Substitutions in a nanobody against a PEP-utilising enzyme mobile domain

Target, a PEP-utilising enzyme mobile domain-containing protein from the Terrabacteria group: MPVRAEQQTGNTIKGLGASPGRVTATARVLRGPEDFGQMKQGDVLVAAITTPAWTPLFALAAAVVTDVGGPLSHSSIVAREYGVPAVLGTGVATHRIHSGDVITVDGSGGVVTLP

Starting nanobody: QVQLVESGGGLVQPGGSLRLSCVASGFTISSYAMNWFRQAPGKEREFVAGVGIGNRLRYYADSVKGRFTVSRDDAKNTVYLQMNSLKPEDTGVYYCKRNDRNNGPFLWGQGTQVTVSS

This is the structural model for those sequences.
């Protein structure tokens, strides 16, 4: 089962470019509803997966990055409808990104760049 | 050059209704999700309601569900917030906001005051 070297090497994480746009902002890794109060306007929302309860956070987010998500996932649908850049289905975002990191999310190319 | 201007605020008794408007100029809203936020004195801005591109997805804070309705009229370049069954805790300045896909400040309006007197 090949993982292409360029997808997950160095300071980048690759995933599905679910919603176009490119932003650089502070990451906020949220594990569940108990963490929602940590989200600030303009943060990059980083989560394992999102469900309908997470939707108001998309109004605050500069971008969204998830471990799990495909083209028809909640994250993909909401990000596109809200015009929020998104890279989904990375598999590793919540483990490689820490809250407070300044990251660049390229939702058009499906790439997250780490510090 | 680009701006959002809110109107329709005012003083209303509890249980009353108001309809807020947000008119955009310098750009067309058709490609953007549009949101309403509010701010009470001494508190942070909080999300109230949002409408996605194409007026299909609408989202509400729990505190306003069933009482407020957000809508958009892209032909008039305008977003609306219908507020029914108003409560004193709905008092605050209501802001219209455009989401942005790139680095840059989110576009905010100047706000319209809503006061629900007890």
């Amino acid at each position: 089962m090949p993982v292409r070297a360029e997808q997950q090497t160095g300071n980048t994480i690759k995933g599905l470019g679910a919603s176009p746009g490119r932003v650089t902002a502070t990451a906020r890794v949220l594990r569940g509803p108990e963490d929602f109060g940590q989200m600030k306007q303009g943060d990059v929302l980083v989560a394992a997966i999102t469900t309908p309860a997470w939707t108001p956070l998309f109004a605050l987010a500069a971008a969204v990055v998830t471990d799990v998500g495909g083209p028809l996932s909640h994250s993909s649908i909401v990000a596109r409808e809200y015009g929020v850049p998104a890279v989904l289905g990375t598999g590793v975002a919540t483990h490689r990104i820490h809250s407070g990191d300044v990251i660049t999310v390229d939702g058009s190319g499906g790439v997250v760049t780490l510090p | 050059q680009v701006q959002l201007v809110e109107s329709g605020g005012g003083l209303v008794q509890p249980g009353g209704s108001l309809r807020l408007s947000c008119v955009a100029s310098g750009f067309t809203i058709s490609s953007y999700a549009m949101n309403w936020f509010r701010q009470a004195p001494g508190k942070e801005r909080e999300f109230v309601a949002g409408v996605g591109i194409g007026n299909r997805l609408r989202y509400y804070a729990d505190s306003v569900k069933g009482r407020f309705t957000v809508s958009r009229d892209d032909a008039k370049n305008t977003v609306y917030l219908q507020m029914n069954s108003l409560k004193p805790e709905d008092t605050g300045v209501y802001y219209c906001k455009r989401n942005d896909r790139n680095n840059g400040p989110f576009l905010w309006g100047q706000g319209t005051q809503v006061t629900v007197s007890s």

The site centred on two helical stretches of the target, Thr55 to Leu60 and Ile77 to Tyr82, bordered by Arg22, Val23 and loop residues such as Gln41 and Gly83. At the start, the nanobody's CDR2 met target Glu81, while its Ala33, Asn35, Tyr59 and Asn99 surrounded target Tyr82. Framework Phe37 and Phe47 covered target Pro56, Ala59 and Leu60, and CDR3 reached towards Arg22 and Gln41.

All structures and outcomes here were computed, and none was measured. Numbering runs sequentially along each chain, without an antibody scheme. Every substitution is in the nanobody, and each candidate was compared with the template, meaning the best design up to that point.

1. Gly50Leu made the nanobody less likely to bind, by the model. Gly50 in CDR2 had only grazed target Tyr82, and with leucine there the complex could not be placed with confidence. A large side chain probably crowded the tyrosine. The starting design remained the template.

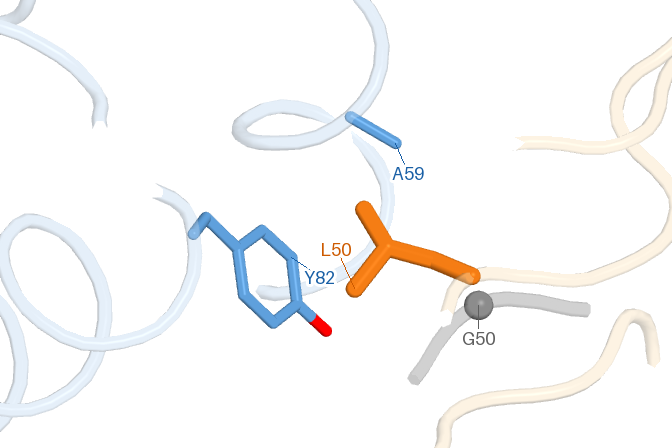
Gly50Leu beside target Ala59 and Tyr82, with the old side chain gray, the new one orange and target residues blue. These views use one predicted model apiece and draw its polar contacts as dashes; some don't hold up in repeat predictions, and the text doesn't count them.

2. Ala33Val had a negative predicted effect and was dropped. The methyl group of Ala33 in CDR1 had rested against target Tyr82, whereas valine gave no reliable pose. Both residues are hydrophobic, so the likely problem was too little room for a branched side chain.

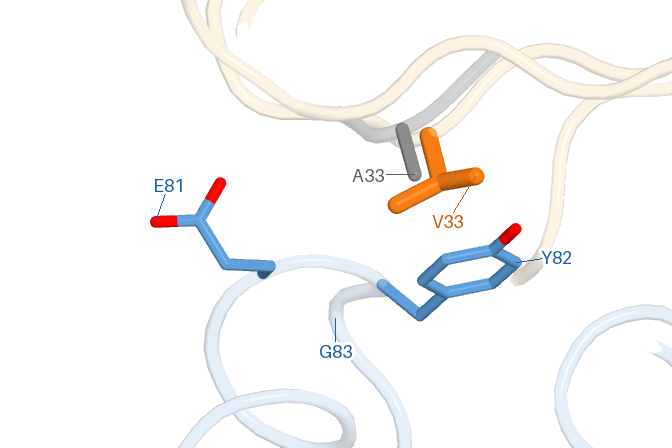
Ala33Val near target Glu81, Tyr82 and Gly83.

3. With Asp100Thr, the modelled interface improved, and this became the template. In CDR3, the aspartate had brushed target Gly83, and threonine also came lightly against Ala61, Ala62 and Tyr82. Nanobody Lys97 gained a hydrogen bond to target Gln41 and Phe106 settled on target Leu60, although Arg101 lost its bonds to target Ser19 and Pro20. Removing a charge beside a largely nonpolar patch may have let the loop sit better.

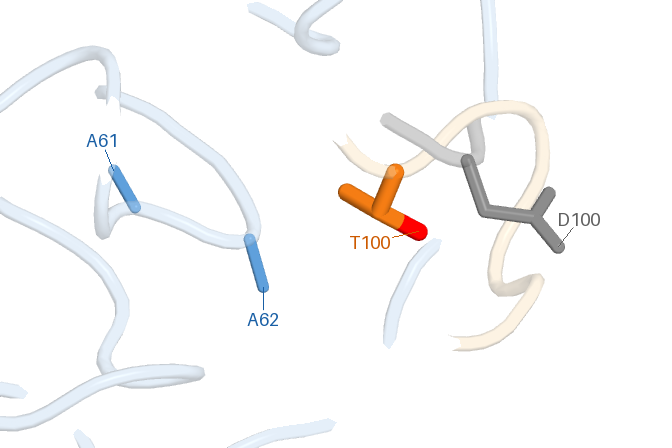
Asp100Thr next to target Ala61 and Ala62.

4. Thr28Ser + Gly54Ser was much more likely to bind, by the model, and both substitutions were carried forward. Position 28 in CDR1 had no lasting target contact before or after. Gly54 in CDR2 had none either, but serine hydrogen-bonded to target Glu81 through both backbone and side chain. The Ile53 backbone also gained a bond to that glutamate, while Arg56 lost its salt bridge to it. Backbone amides and hydroxyls suit a carboxylate, which makes Ser54 the more plausible contributor, though it was not tested alone.

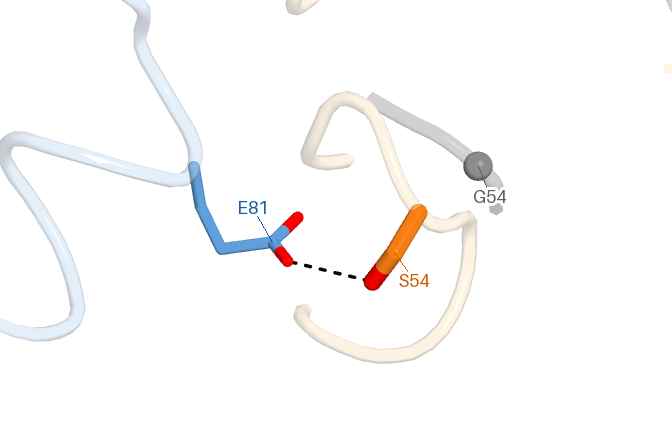
Gly54Ser beside target Glu81.

5. The modelled interface deteriorated with Ile53Phe, so the template kept isoleucine. Both residues lay against target Glu81 and made the same backbone hydrogen bonds with it. The contacts therefore did not explain the result.

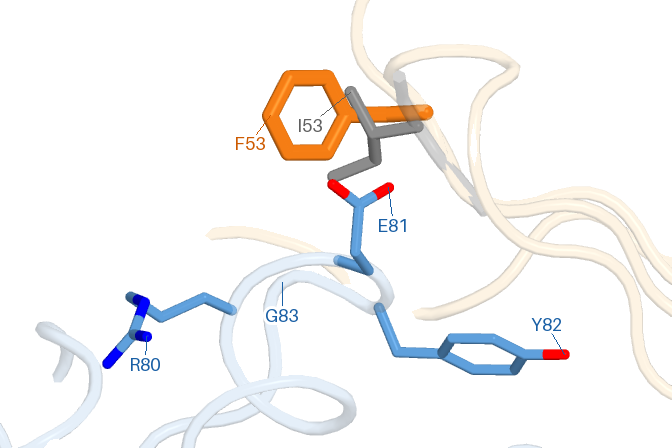
Ile53Phe alongside target Arg80, Glu81, Tyr82 and Gly83.

6. Gly50Leu + Thr100Val had a strongly negative predicted effect, and neither was kept. Leucine pressed on target Tyr82, which glycine had hardly reached, and nanobody Asn35 lost both its hydrogen bond and its packing with that ring. Valine, lacking threonine's hydroxyl, shifted from light contacts around target Ala61 towards Pro85. The result fitted the crowding suspected in candidate 1, but the share due to valine could not be separated.

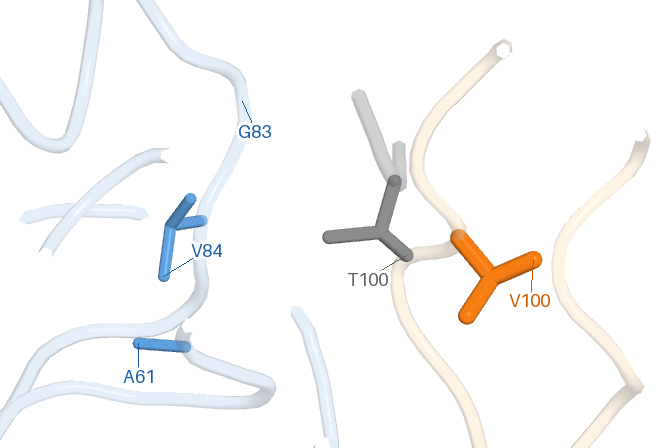
Thr100Val near target Ala61, Gly83 and Val84.

7. For Asn55Phe + Gly104Asn the predicted effect was positive, and the pair entered the template. Asn55 in CDR2 had only skimmed target Glu81, whereas phenylalanine packed against it and donated a backbone hydrogen bond. The backbones of Arg56 and Leu57 now bonded to the glutamate too, while the Ile53 backbone and Ser54 side chain released its carboxylate. The loop seemed to have rearranged into a cradle of amides around the charge. Position 104 in CDR3 had no consistent contact as either residue, though an indirect contribution remained possible.

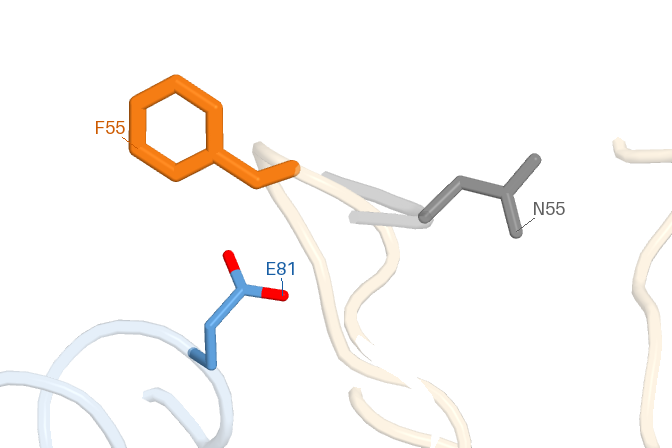
Asn55Phe at target Glu81, with the old binder laid onto the new pose.

8. Ser54Ile + Leu57Arg left the modelled interface about as good as before, and the template stood. Isoleucine added packing on target Arg80, and arginine reached target Ile77 while still lying against Glu81, without forming a salt bridge. Both positions kept their backbone bonds to Glu81, which perhaps mattered more than the side chains they carried.

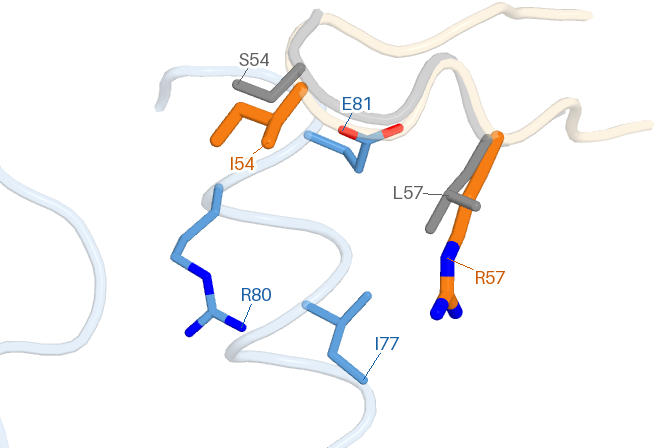
Leu57Arg and Ser54Ile near target Ile77, Arg80 and Glu81.

9. Leu57Tyr + Phe106Tyr made binding far less likely, by the model, and was discarded. Tyr57 hydrogen-bonded to target Thr55 and spread over Val78, Glu81 and Tyr82, but the backbone bonds from positions 55 to 57 to Glu81 disappeared, with Ile53 and Ser54 bonding to it instead. In CDR3, Tyr106 kept phenylalanine's contact with target Gln41 but lost Leu60. Either the disturbed cradle or the lost hydrophobic contact could have outweighed the additions.

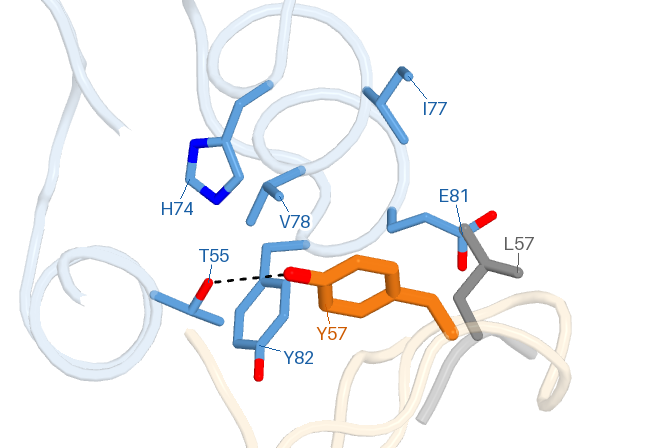
Leu57Tyr among target Thr55, His74, Ile77, Val78, Glu81 and Tyr82.

10. Under Ala33His + Ile53Met, the modelled interface deteriorated sharply, and the template was unchanged. Alanine had packed on target Tyr82 and isoleucine on Glu81, but the new pair yielded no trustworthy arrangement of the complex. Since valine had already seemed too large at position 33, histidine was a reasonable suspect, although methionine may have contributed.

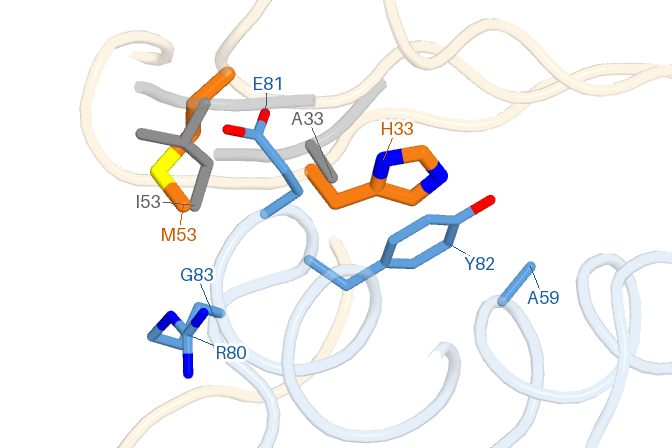
Ile53Met and Ala33His with target Ala59, Arg80, Glu81, Tyr82 and Gly83.

11. The predicted effect of Ser54Asn was roughly neutral, so serine stayed. Asparagine preserved the backbone bond to target Glu81 and added a hydrogen bond to the backbone of target Arg80. An exposed bond of this kind may gain little, because it replaces bonds to water.

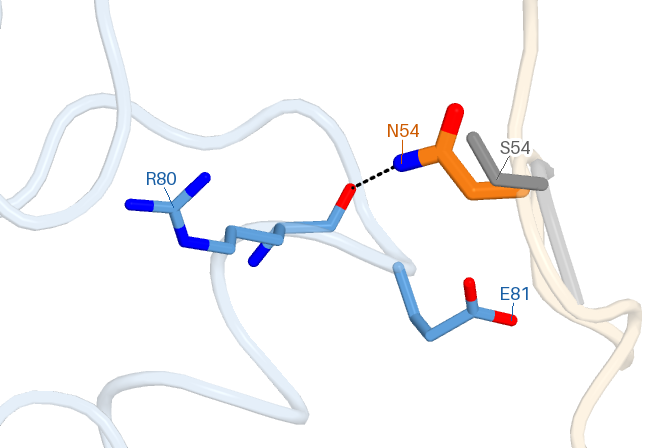
Ser54Asn beside target Arg80 and Glu81.

12. Ile53Gly + Phe55Gly was less likely to bind, by the model, and was not retained. Both side chains had packed on target Glu81. Gly53 still bonded to it through the backbone, but Gly55 scarcely reached it, and Arg56 and Leu57 lost their backbone bonds to it. Glycines remove packing surface and loosen a loop, which probably made the cradle harder to hold.

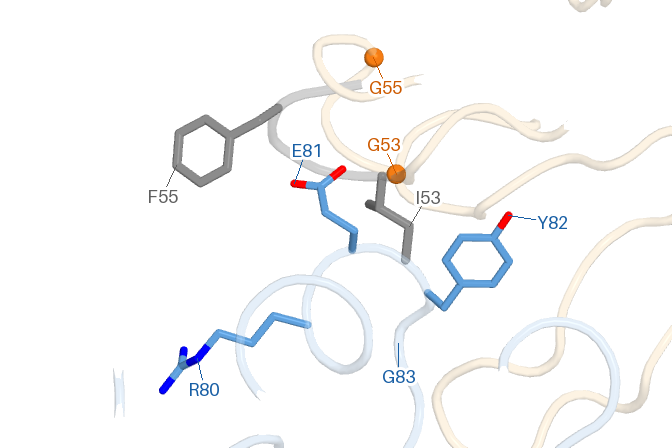
Ile53Gly and Phe55Gly near target Arg80, Glu81, Tyr82 and Gly83.

13. With Leu57Ile, the nanobody was about as likely to bind as the template, by the model, and leucine was kept. Isoleucine reproduced both the packing and the backbone bond with target Glu81, so moving the branch point apparently mattered little.

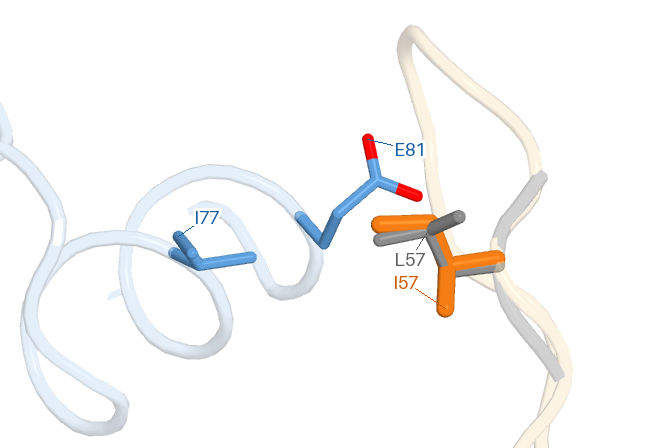
Leu57Ile next to target Ile77 and Glu81.

14. The predicted effect of Gly52Lys + Arg56Phe was strongly negative, and the pair was set aside. Gly52 had lightly touched target Glu81 and Arg56 had bonded to it through the backbone, but afterwards no dependable pose emerged. Lysine might seem a natural partner for glutamate, yet it may not have fitted where glycine sat. The phenylalanine could also have been responsible.

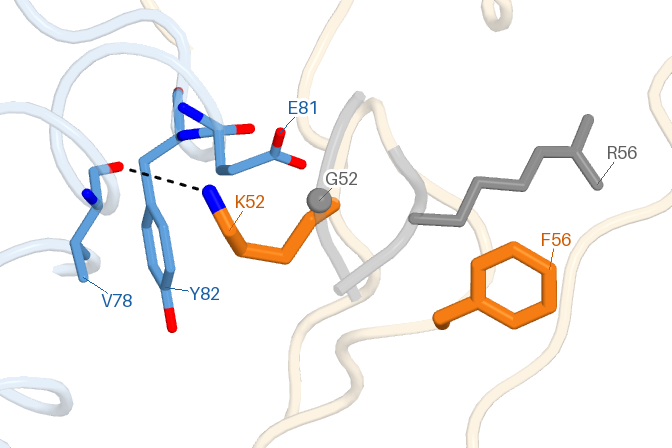
Gly52Lys and Arg56Phe around target Val78, Glu81 and Tyr82.

15. Leu57Asn neither improved nor weakened the modelled interface appreciably, leaving the template as it was. Like leucine, asparagine lay against target Glu81 and bonded to it through the backbone. This suggested that position 57 did not need a hydrophobic side chain.

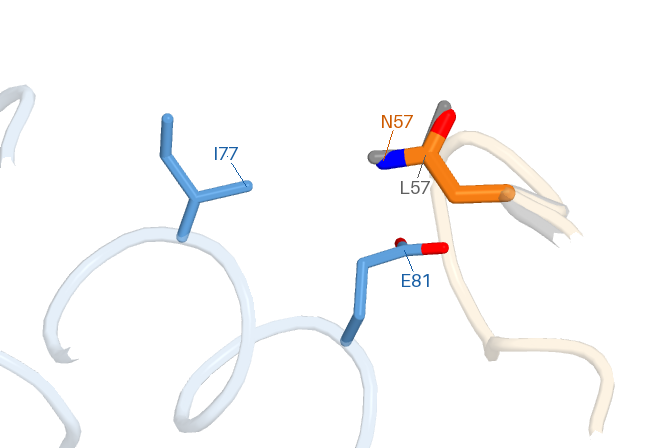
Leu57Asn next to target Ile77 and Glu81.

16. With Leu57Phe + Phe106His, the modelled interface deteriorated, and neither substitution was adopted. His106 kept phenylalanine's packing on target Gln41 and Leu60 and added hydrogen bonds to the target backbone from Ala59 to Ala61. Phe57 spread over target Thr55, Val78, Glu81 and Tyr82, and positions 55 to 57 again lost their backbone bonds to Glu81. The same pattern in candidate 9 pointed to a ring at 57 disturbing the loop, though position 106 had changed both times.

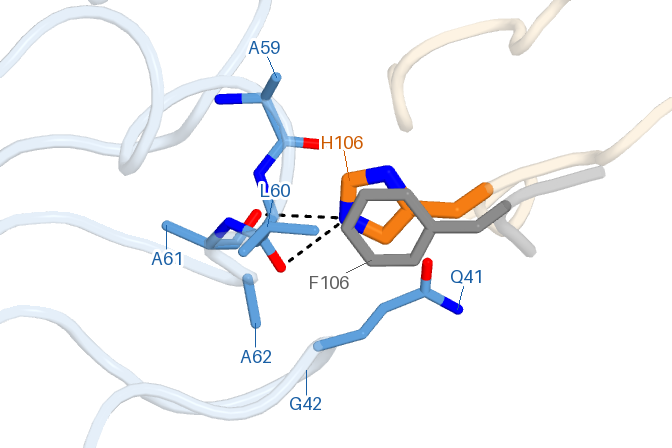
Phe106His beside target Gln41, Gly42, Ala59, Leu60, Ala61 and Ala62.

The best design overall was candidate 7, carrying Thr28Ser + Gly54Ser + Asn55Phe + Asp100Thr + Gly104Asn. By the model, it was far more likely to bind than the starting nanobody, and its interface was predicted with confidence.

Final nanobody: QVQLVESGGGLVQPGGSLRLSCVASGFSISSYAMNWFRQAPGKEREFVAGVGISFRLRYYADSVKGRFTVSRDDAKNTVYLQMNSLKPEDTGVYYCKRNTRNNNPFLWGQGTQVTVSS

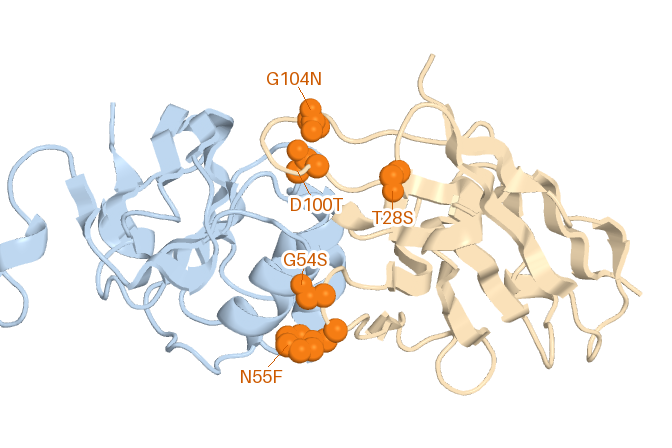
The whole final complex, with the target pale blue, the nanobody pale orange and side chains that differ from the start as orange spheres.

Against this target, the predictions favored a CDR2 that wrapped target Glu81 in backbone hydrogen bonds from positions 53 to 57, with Ile53 and Phe55 supplying packing. A salt bridge was not required. Position 54 tolerated serine, asparagine or isoleucine, and position 57 accepted nonaromatic side chains, polar or not. At target Tyr82, they favored small residues at nanobody positions 33 and 50, leaving room for hydrogen bonds from Asn35 and Asn99 and packing from Tyr59. The nonpolar patch at target Pro56, Ala59 and Leu60 stayed covered by the nanobody's Phe37, Phe47 and Phe106, with neutral threonine preferred to aspartate at 100, and Lys97 and Trp108 bonding to target Gln41.

The predictions argued against added bulk at nanobody positions 33 and 50 and phenylalanine at 53. On the weaker evidence of paired substitutions, they also disfavored glycines at 53 and 55, lysine at 52 with phenylalanine at 56, and rings at 57 together with replacement of Phe106. Extra side-chain contacts brought no predicted gain when they came at the expense of the backbone cradle around target Glu81.